# A minibinder against adenosylcobinamide kinase

The starting design is a 64-residue minibinder with three strands and two helices, which lays its sheet and a long loop against adenosylcobinamide kinase from Veillonellaceae. Every structure and effect described here comes from computer prediction, and no binding was measured.

Target sequence: MEKRLILVTGGARSGKSDFAERLLALCDGTKGYIATAVNDDAEMGRRIKRHQERRPQSWRTFEVPQRLAERLPQILTAVDAALIDCLTVYLSNWLFFHRSLPEDMAAERALAEVDSLLAAAAASGKTVIFVTNEVGGGIVPMEKLSRFYRDLSGLMNQRVAAAADAVYLSVAGITLEIKSRQVLLPEAER

Starting binder: MKKFSESDIEQIKKNGMILPLSGDVDDPDAEFALVFRDEDGDFQSFVIYGKKAFEDLLKELESR

Co-folded model of the target and the binder:
């Protein structure tokens, strides 16, 4: 039984991207890398670019900042496994284009797109690796949507984790599969 | 650290969003998403690495 839907998550500088790329590299066949950022200027905020971000030339690269659920089926016909890096940035793109919506409607529609994306990935029968960040606490001073975005990102991560066959958590360069160790509590009698 | 053009600063002020991406916002290693539409109408997205870089951006927005 093959792991088809995989979530890789973690915080800043956790090693999650390196792990996800190494996991994709171990898949058979043609690999697809799906970038959700339009402009990844590594000089902003100074971060050492890993040479792995200059992906192997054999990997197909797709830039998909919008309409990912719509485009994923076509992409998956062209590759045998894919890495989506990352859904947390994708959600920020999504909110930018839907920021006029009331928050309850925005949340409903954003999660509906996540559900559609998961369904498209599952229907392909191919390995799809999703990368997410753990969005931290606090308020970005200029942005009233910080709390909403953090909460919505948490809900998105739960949807992806529920659908995934495996969930990898990266902390300080150490990665553990955590879904197999999930504690399931019995439902309390009402 | 990339310096934004005056037109980019104007557009970020006009239509930009900065969202917490990773880590607590007061964490020195926090990461932020910056998204905006530039003067040509093209969608732009950046990851801001670190609280220092975020604070530097805020200063540029205030000074321009």
């Amino acid at each position: 039984m093959e792991k088809r839907l995989i979530l890789v998550t973690g915080g800043a500088r956790s090693g999650k991207s390196d792990f996800a790329e190494r996991l994709l590299a171990l898949c058979d066949g043609t690999k697809g890398y799906i970038a959700t950022a339009v402009n990844d200027d590594a000089e902003m905020g100074r971060r050492i670019k890993r040479h792995q971000e200059r992906r192997p030339q054999s990997w197909r690269t797709f830039e998909v900042p919008q309409r990912l659920a719509e485009r994923l089926p076509q992409i998956l016909t062209a590759v045998d496994a894919a890495l989506i890096d990352c859904l947390t940035v994708y959600l920020s793109n999504w909110l930018f284009f839907h920021r006029s919506l009331p928050e309850d409607m925005a949340a409903e529609r954003a999660l509906a797109e996540v559900d559609s994306l998961l369904a498209a990935a599952a229907a392909s029968g191919k390995t799809v690796i999703f990368v997410t960040n753990e969005v931290g606490g606090g308020i970005v001073p200029m942005e009233k949507l910080s709390r909403f975005y953090r909460d919505l990102s948490g809900l998105m991560n739960q949807r992806v984790a529920a659908a995934a066959d495996a969930v990898y958590l990266s902390v300080a360069g150490i990665t553990l599969e955590i879904k197999s160790r999930q504690v399931l509590l019995p439902e309390a009698e009402r | 650290m990339k310096k934004f053009s005056e037109s980019d600063i104007e557009q970020i002020k006009k239509n930009g969003m900065i969202l917490p991406l990773s880590g607590d916002v007061d964490d020195p290693d926090a990461e932020f998403a910056l998204v905006f539409r530039d003067e040509d109408g093209d969608f732009q997205s950046f990851v801001i690495y670190g609280k220092k870089a975020f604070e530097d951006l805020l200063k540029e927005l205030e000074s321009r």

On the binder's first strand, M17, L19 and P20 cover a largely hydrophobic target surface that includes L95, F96, L145 and Y149. In the following loop, binder L21 rests against target T88 and V89, and binder D29 forms a salt bridge with target R13. On the third strand, binder F43 lies against target V38, N93, F96 and F97. Below, target residues are always marked as the target's, and all others belong to the binder.

## Strand 2 and the loop leading into it

Is E31->V a gain or a loss for predicted binding?

Seemingly a loss, so the starting design stays. On strand 2, E31 lies against target A12, whereas the valine meets target M44 in a different binding pose. Replacing a long, charged side chain with a short, branched one may disturb how this edge seats.

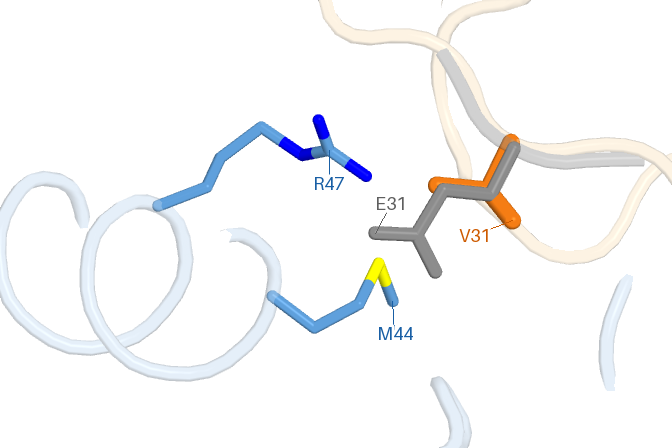
E31->V near target M44 and R47, with the old binder laid onto the new pose; in close-ups the old side chain is gray, the new one orange and target residues blue. Only one of the repeated predictions is pictured each time, with dashes for its possible hydrogen bonds; only those that persist from model to model count as bonds in the text.

In which direction does G23->A push predicted binding?

Upward, and this mutant becomes the best design so far. The loop glycine only grazes target E134 and G136, but the alanine makes a backbone hydrogen bond with target E134. L21 gains a backbone hydrogen bond to target N133, and S22 trades its bond to target A12 for one to target G136. Alanine allows fewer backbone shapes than glycine, which plausibly steadies the loop for this pairing.

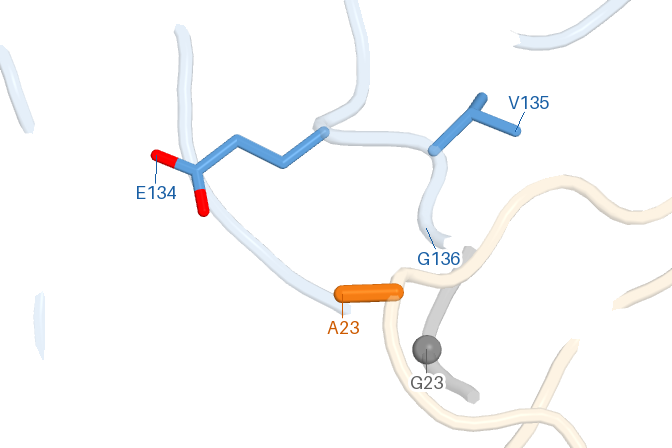
G23->A beside target E134, V135 and G136.

## Strand 3 and helix 2

True or false: V47->Y + L58->N binds about as well as the best design so far?

False; it is predicted to bind far worse and is dropped. V47, on strand 3, lightly brushes target A37, N39, M44 and V89, while L58, on helix 2, contacts target P141. The pose changes, leaving the tyrosine against target R46 and the asparagine against target K144. Either the added bulk or the loss of a hydrophobic helix residue could be responsible.

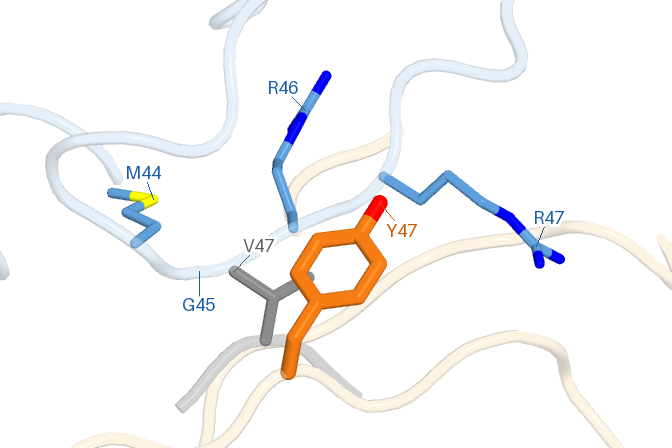
V47->Y near target M44, G45, R46 and R47, with the old binder laid onto the new pose.

Is Y49->R likely to harm binding?

No, it is predicted to help, and the swap is carried forward. The strand 3 tyrosine lies against target R47, while the arginine ends up near the like-charged target R50, which does not explain a gain. The benefit may be indirect: M17 and L19 pick up target L145 and P20 picks up target S146, although P20 lets go of target Y149.

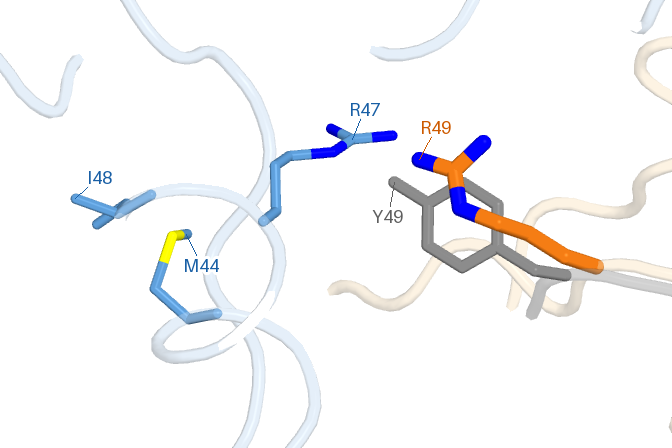
Y49->R with target M44, R47 and I48.

## The sheet along the target's helix and loop

Would you call R37->K a gain or a loss?

Seemingly neither; predicted binding is a wash, and arginine stays. Both side chains reach from strand 2 to target F96. Each offers a long aliphatic stem with a positive tip, which is probably enough beside this ring.

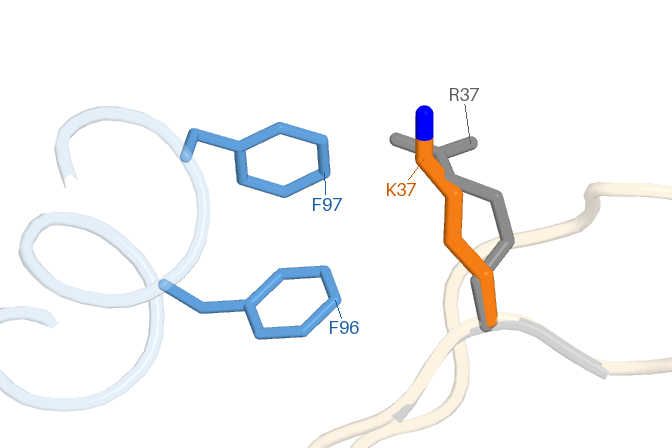
R37->K beside target F96 and F97.

Which way does A33->S + F46->L move binding?

Upward in the model, and both swaps are kept. On strand 2, alanine scarcely reaches target S92, whereas serine's hydroxyl hydrogen-bonds to it. On strand 3, leucine contacts target N39 and D40 just as phenylalanine does, and P20 regains target Y149. The new hydrogen bond is an appealing explanation, but this mutant alone cannot divide the credit.

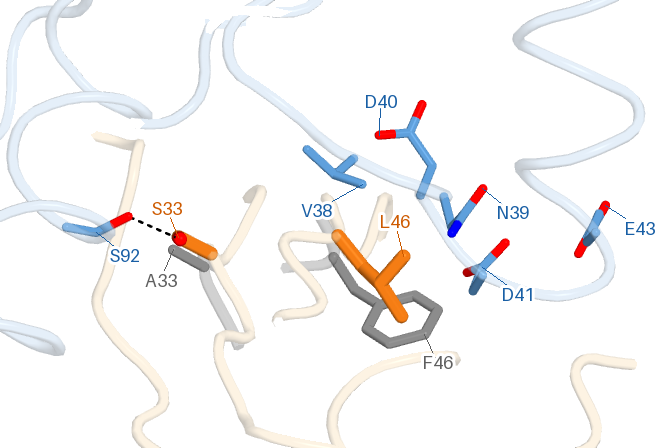
A33->S + F46->L with target V38, N39, D40, D41, E43 and S92.

Q44->H and the best design so far bind about equally: true or false?

False; the mutant is expected to bind better and takes over. Glutamine at this strand 3 position skims target V38 and N39, and histidine skims only target V38, so its own contacts explain little. Around it, V35 gains contact with target S92, R37 with target F96 and F43 with target V38, suggesting that the sheet settles more snugly.

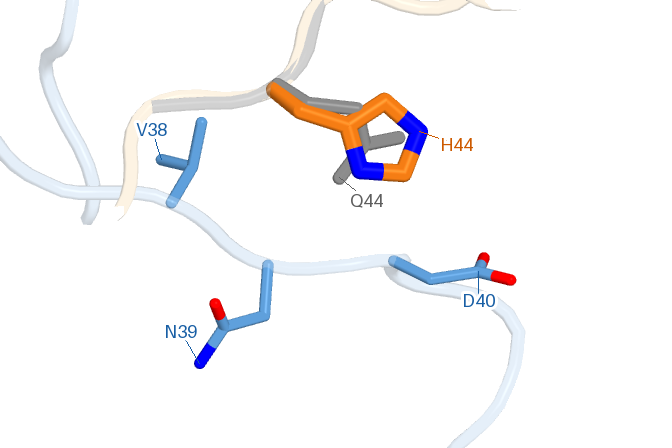
Q44->H near target V38, N39 and D40.

Is F43->Y likely to be harmful?

Yes, it is predicted to weaken binding, so phenylalanine stays. F43 nestles among target V38, P65, N93, F96 and F97, and tyrosine keeps only the aromatic partners. V35 also loses target S92, and R37 loses target F96. The site seems to suit a plain phenyl ring, with little tolerance for an added hydroxyl.

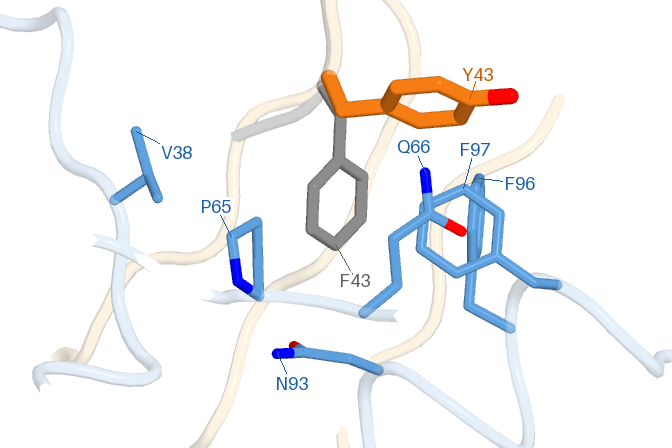
F43->Y among target V38, P65, Q66, N93, F96 and F97.

Does L46->F look like a gain or a loss?

A predicted loss, so leucine is retained. In the current design L46 only brushes target V38 and N39. Phenylalanine makes fuller contact with target N39 and D40, but P20 loses target Y149 and V35 loses target S92. A large ring against this polar loop may shift the sheet unfavorably. Because it undoes just one swap of the earlier pair, this mutant suggests that leucine contributes in its own right.

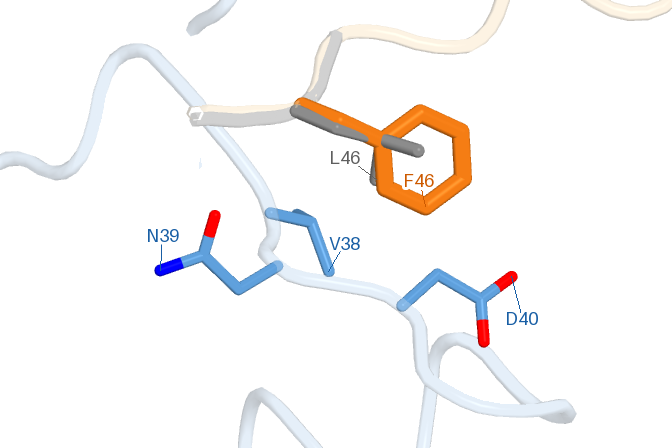
L46->F beside target V38, N39 and D40.

## The long loop and the sheet's polar contacts

In which direction does D24->L push binding?

Sharply downward in the prediction, and the swap is discarded. D24 has no lasting target contact in the best design so far, yet with leucine the model cannot place the binder reliably. Contacts do not account for this. Aspartate often stabilizes turns, so it may shape the loop that presents A23 to the target.

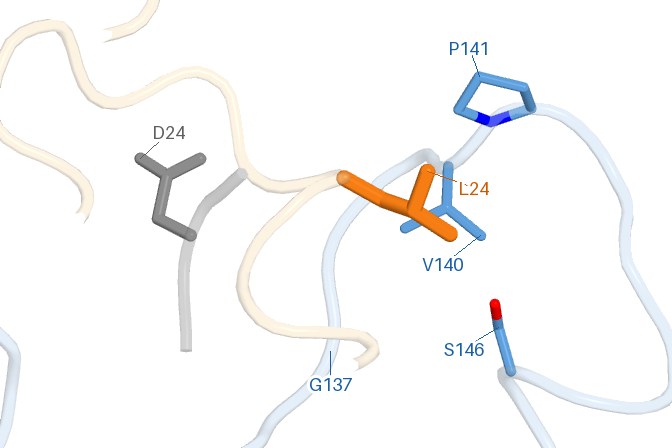
D24->L near target G137, V140, P141 and S146, with the mutant laid onto the earlier design's pose.

True or false: S33->T binds about as well as the best design so far?

True, as modelled, and serine stays. Threonine preserves the hydrogen bond from strand 2 to target S92 and adds some packing against it, while P20 loses target Y149. A small side chain with a hydroxyl appears to serve here, with or without the extra methyl.

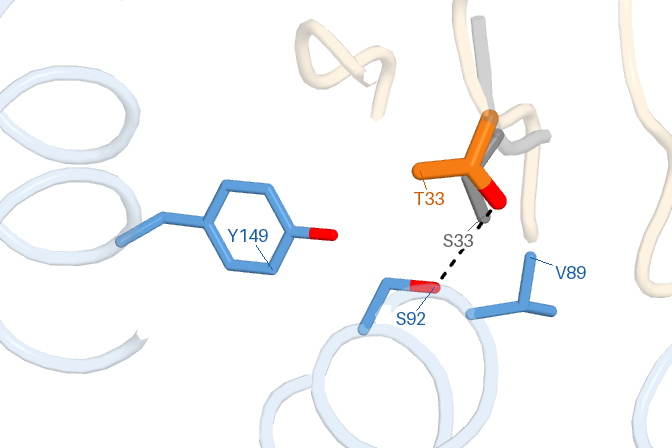
S33->T with target V89, S92 and Y149.

Is S45->I likely to harm binding?

Yes, the predicted harm is large, and serine is kept. From strand 3, S45 touches target A37, pairs its backbone with target V38 and hydrogen-bonds to target N93. Isoleucine keeps the backbone pairing and reaches target P65, but can only press against target N93. P20, V25 and V35 also lose contacts. A bulky hydrophobic group probably crowds the spot while depriving the asparagine of a polar partner.

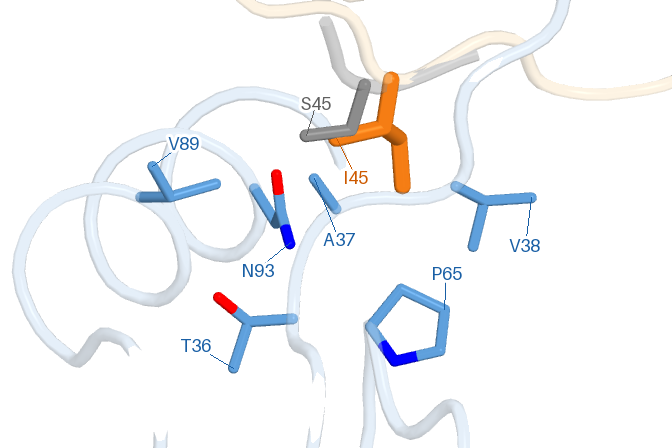
S45->I among target T36, A37, V38, P65, V89 and N93.

## Strand 1, the loop and strand 3

Is M17->G + S22->I a gain or a loss?

A large predicted loss, and neither swap is kept. M17, on strand 1, covers target L95, F96 and L145, while S22, in the loop, sits lightly by target A12 and E134 to G136. The mutant has no dependable pose. Glycine removes a hydrophobic side chain and isoleucine may crowd the loop, but the effects cannot be separated.

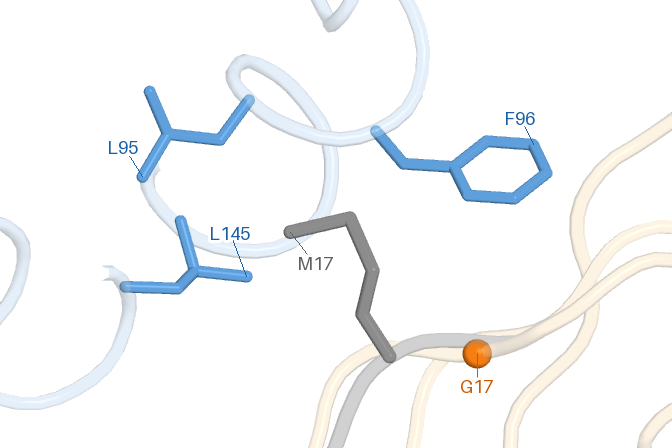
M17->G near target L95, F96 and L145, with the mutant laid onto the earlier design's pose.

Where does S22->K + S45->W send binding?

Far downward in the model, so both serines remain. With no trustworthy pose, there are no new contacts to inspect. Tryptophan is much larger than the serine that bonds to target N93, and crowding would fit the isoleucine result at position 45. Lysine also brings length and charge to the loop near target A12 and E134, so either swap could contribute.

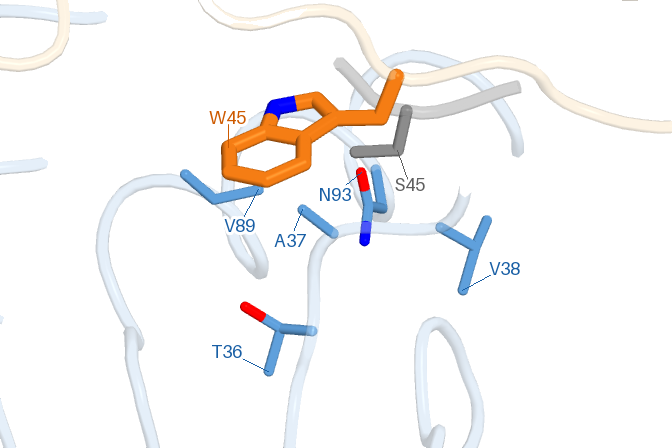
S45->W near target T36, A37, V38, V89 and N93, with the mutant laid onto the earlier design's pose.

M17->A binds about as well as the best design so far: true or false?

False; it is predicted to bind worse, and methionine stays. Alanine holds none of methionine's contacts with target L95, F96 and L145, and R37 also loses target F96. New contacts from L19 and P20 evidently do not compensate. This single swap suggests that the patch needs a hydrophobic side chain long enough to reach it.

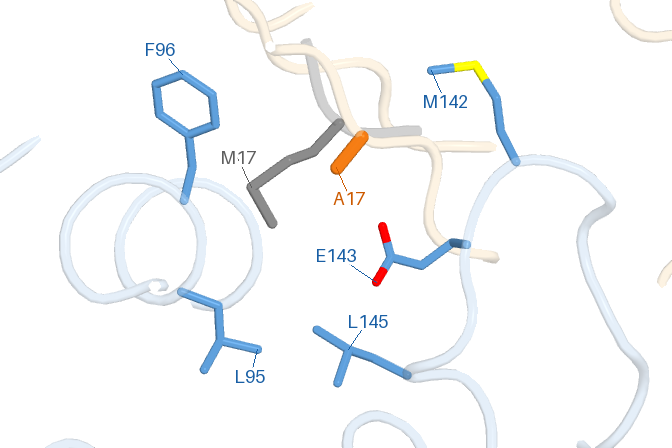
M17->A with target L95, F96, M142, E143 and L145.

Is K2->R + F43->M likely to be harmful?

Yes, weaker binding is expected, and the pair is set aside. Neither residue at position 2, near the binder's N terminus, makes sustained target contact. Methionine at 43 touches target P65, Q66 and N93 and makes a backbone hydrogen bond to target N39, but gives up target V38, F96 and F97. Losing the aromatic packing is the likelier cause, though neither swap is tested alone.

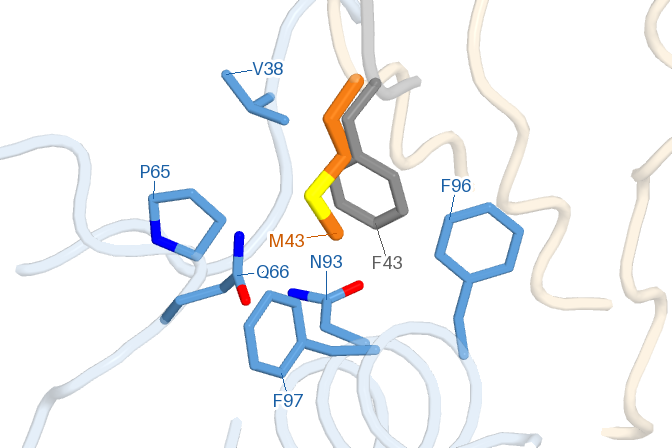
F43->M among target V38, P65, Q66, N93, F96 and F97.

Would you count L21->M as a gain or a loss?

Seemingly neither; predicted binding is about the same, and leucine stays. Both loop residues rest against target T88 and V89 and keep the backbone hydrogen bond to target N133. Elsewhere, E31 gains a hydrogen bond to target N133 and P20 loses target Y149. The site appears to accept either medium-sized hydrophobic side chain.

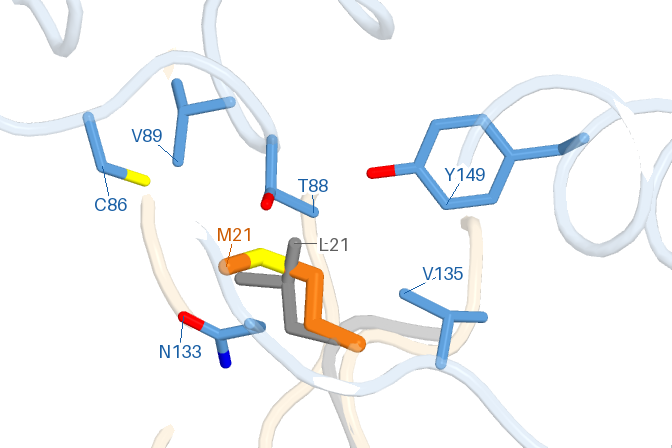
L21->M with target C86, T88, V89, N133, V135 and Y149.

## What the target asks of a binder

The best design overall carries G23->A + A33->S + Q44->H + F46->L + Y49->R. It is predicted to bind far better than the starting design, with a confidently modelled interface.

Final binder: MKKFSESDIEQIKKNGMILPLSADVDDPDAEFSLVFRDEDGDFHSLVIRGKKAFEDLLKELESR

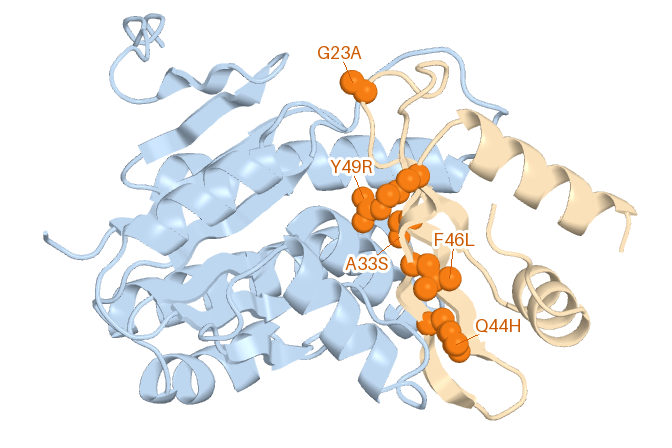
The whole final complex, with the target pale blue, the binder pale orange and side chains that differ from the start as orange spheres.

The predictions favor hydrophobic cover on the target's helices: methionine at binder position 17 over target L95, F96 and L145, phenylalanine at 43 against target F96 and F97, and leucine or methionine at 21 against target T88 and V89. L19, P20 and V35 extend this surface, and D29 pairs with target R13, though none of these is varied. Arginine and lysine do about equally well at 37.

Where the target offers polar partners, the predictions favor small residues: serine at 45 for target N93, serine or threonine at 33 for target S92, and alanine at 23, whose backbone pairs with target E134. They also prefer D24, E31, H44, L46 and R49 to the alternatives tried, for reasons that direct contacts explain poorly.

They disfavor shortening M17, adding a hydroxyl to F43, putting bulk at 45 or 46, and making D24 or E31 hydrophobic. Larger residues at 22, methionine at 43, tyrosine at 47 and asparagine at 58 also call for caution, although each appears only alongside another swap.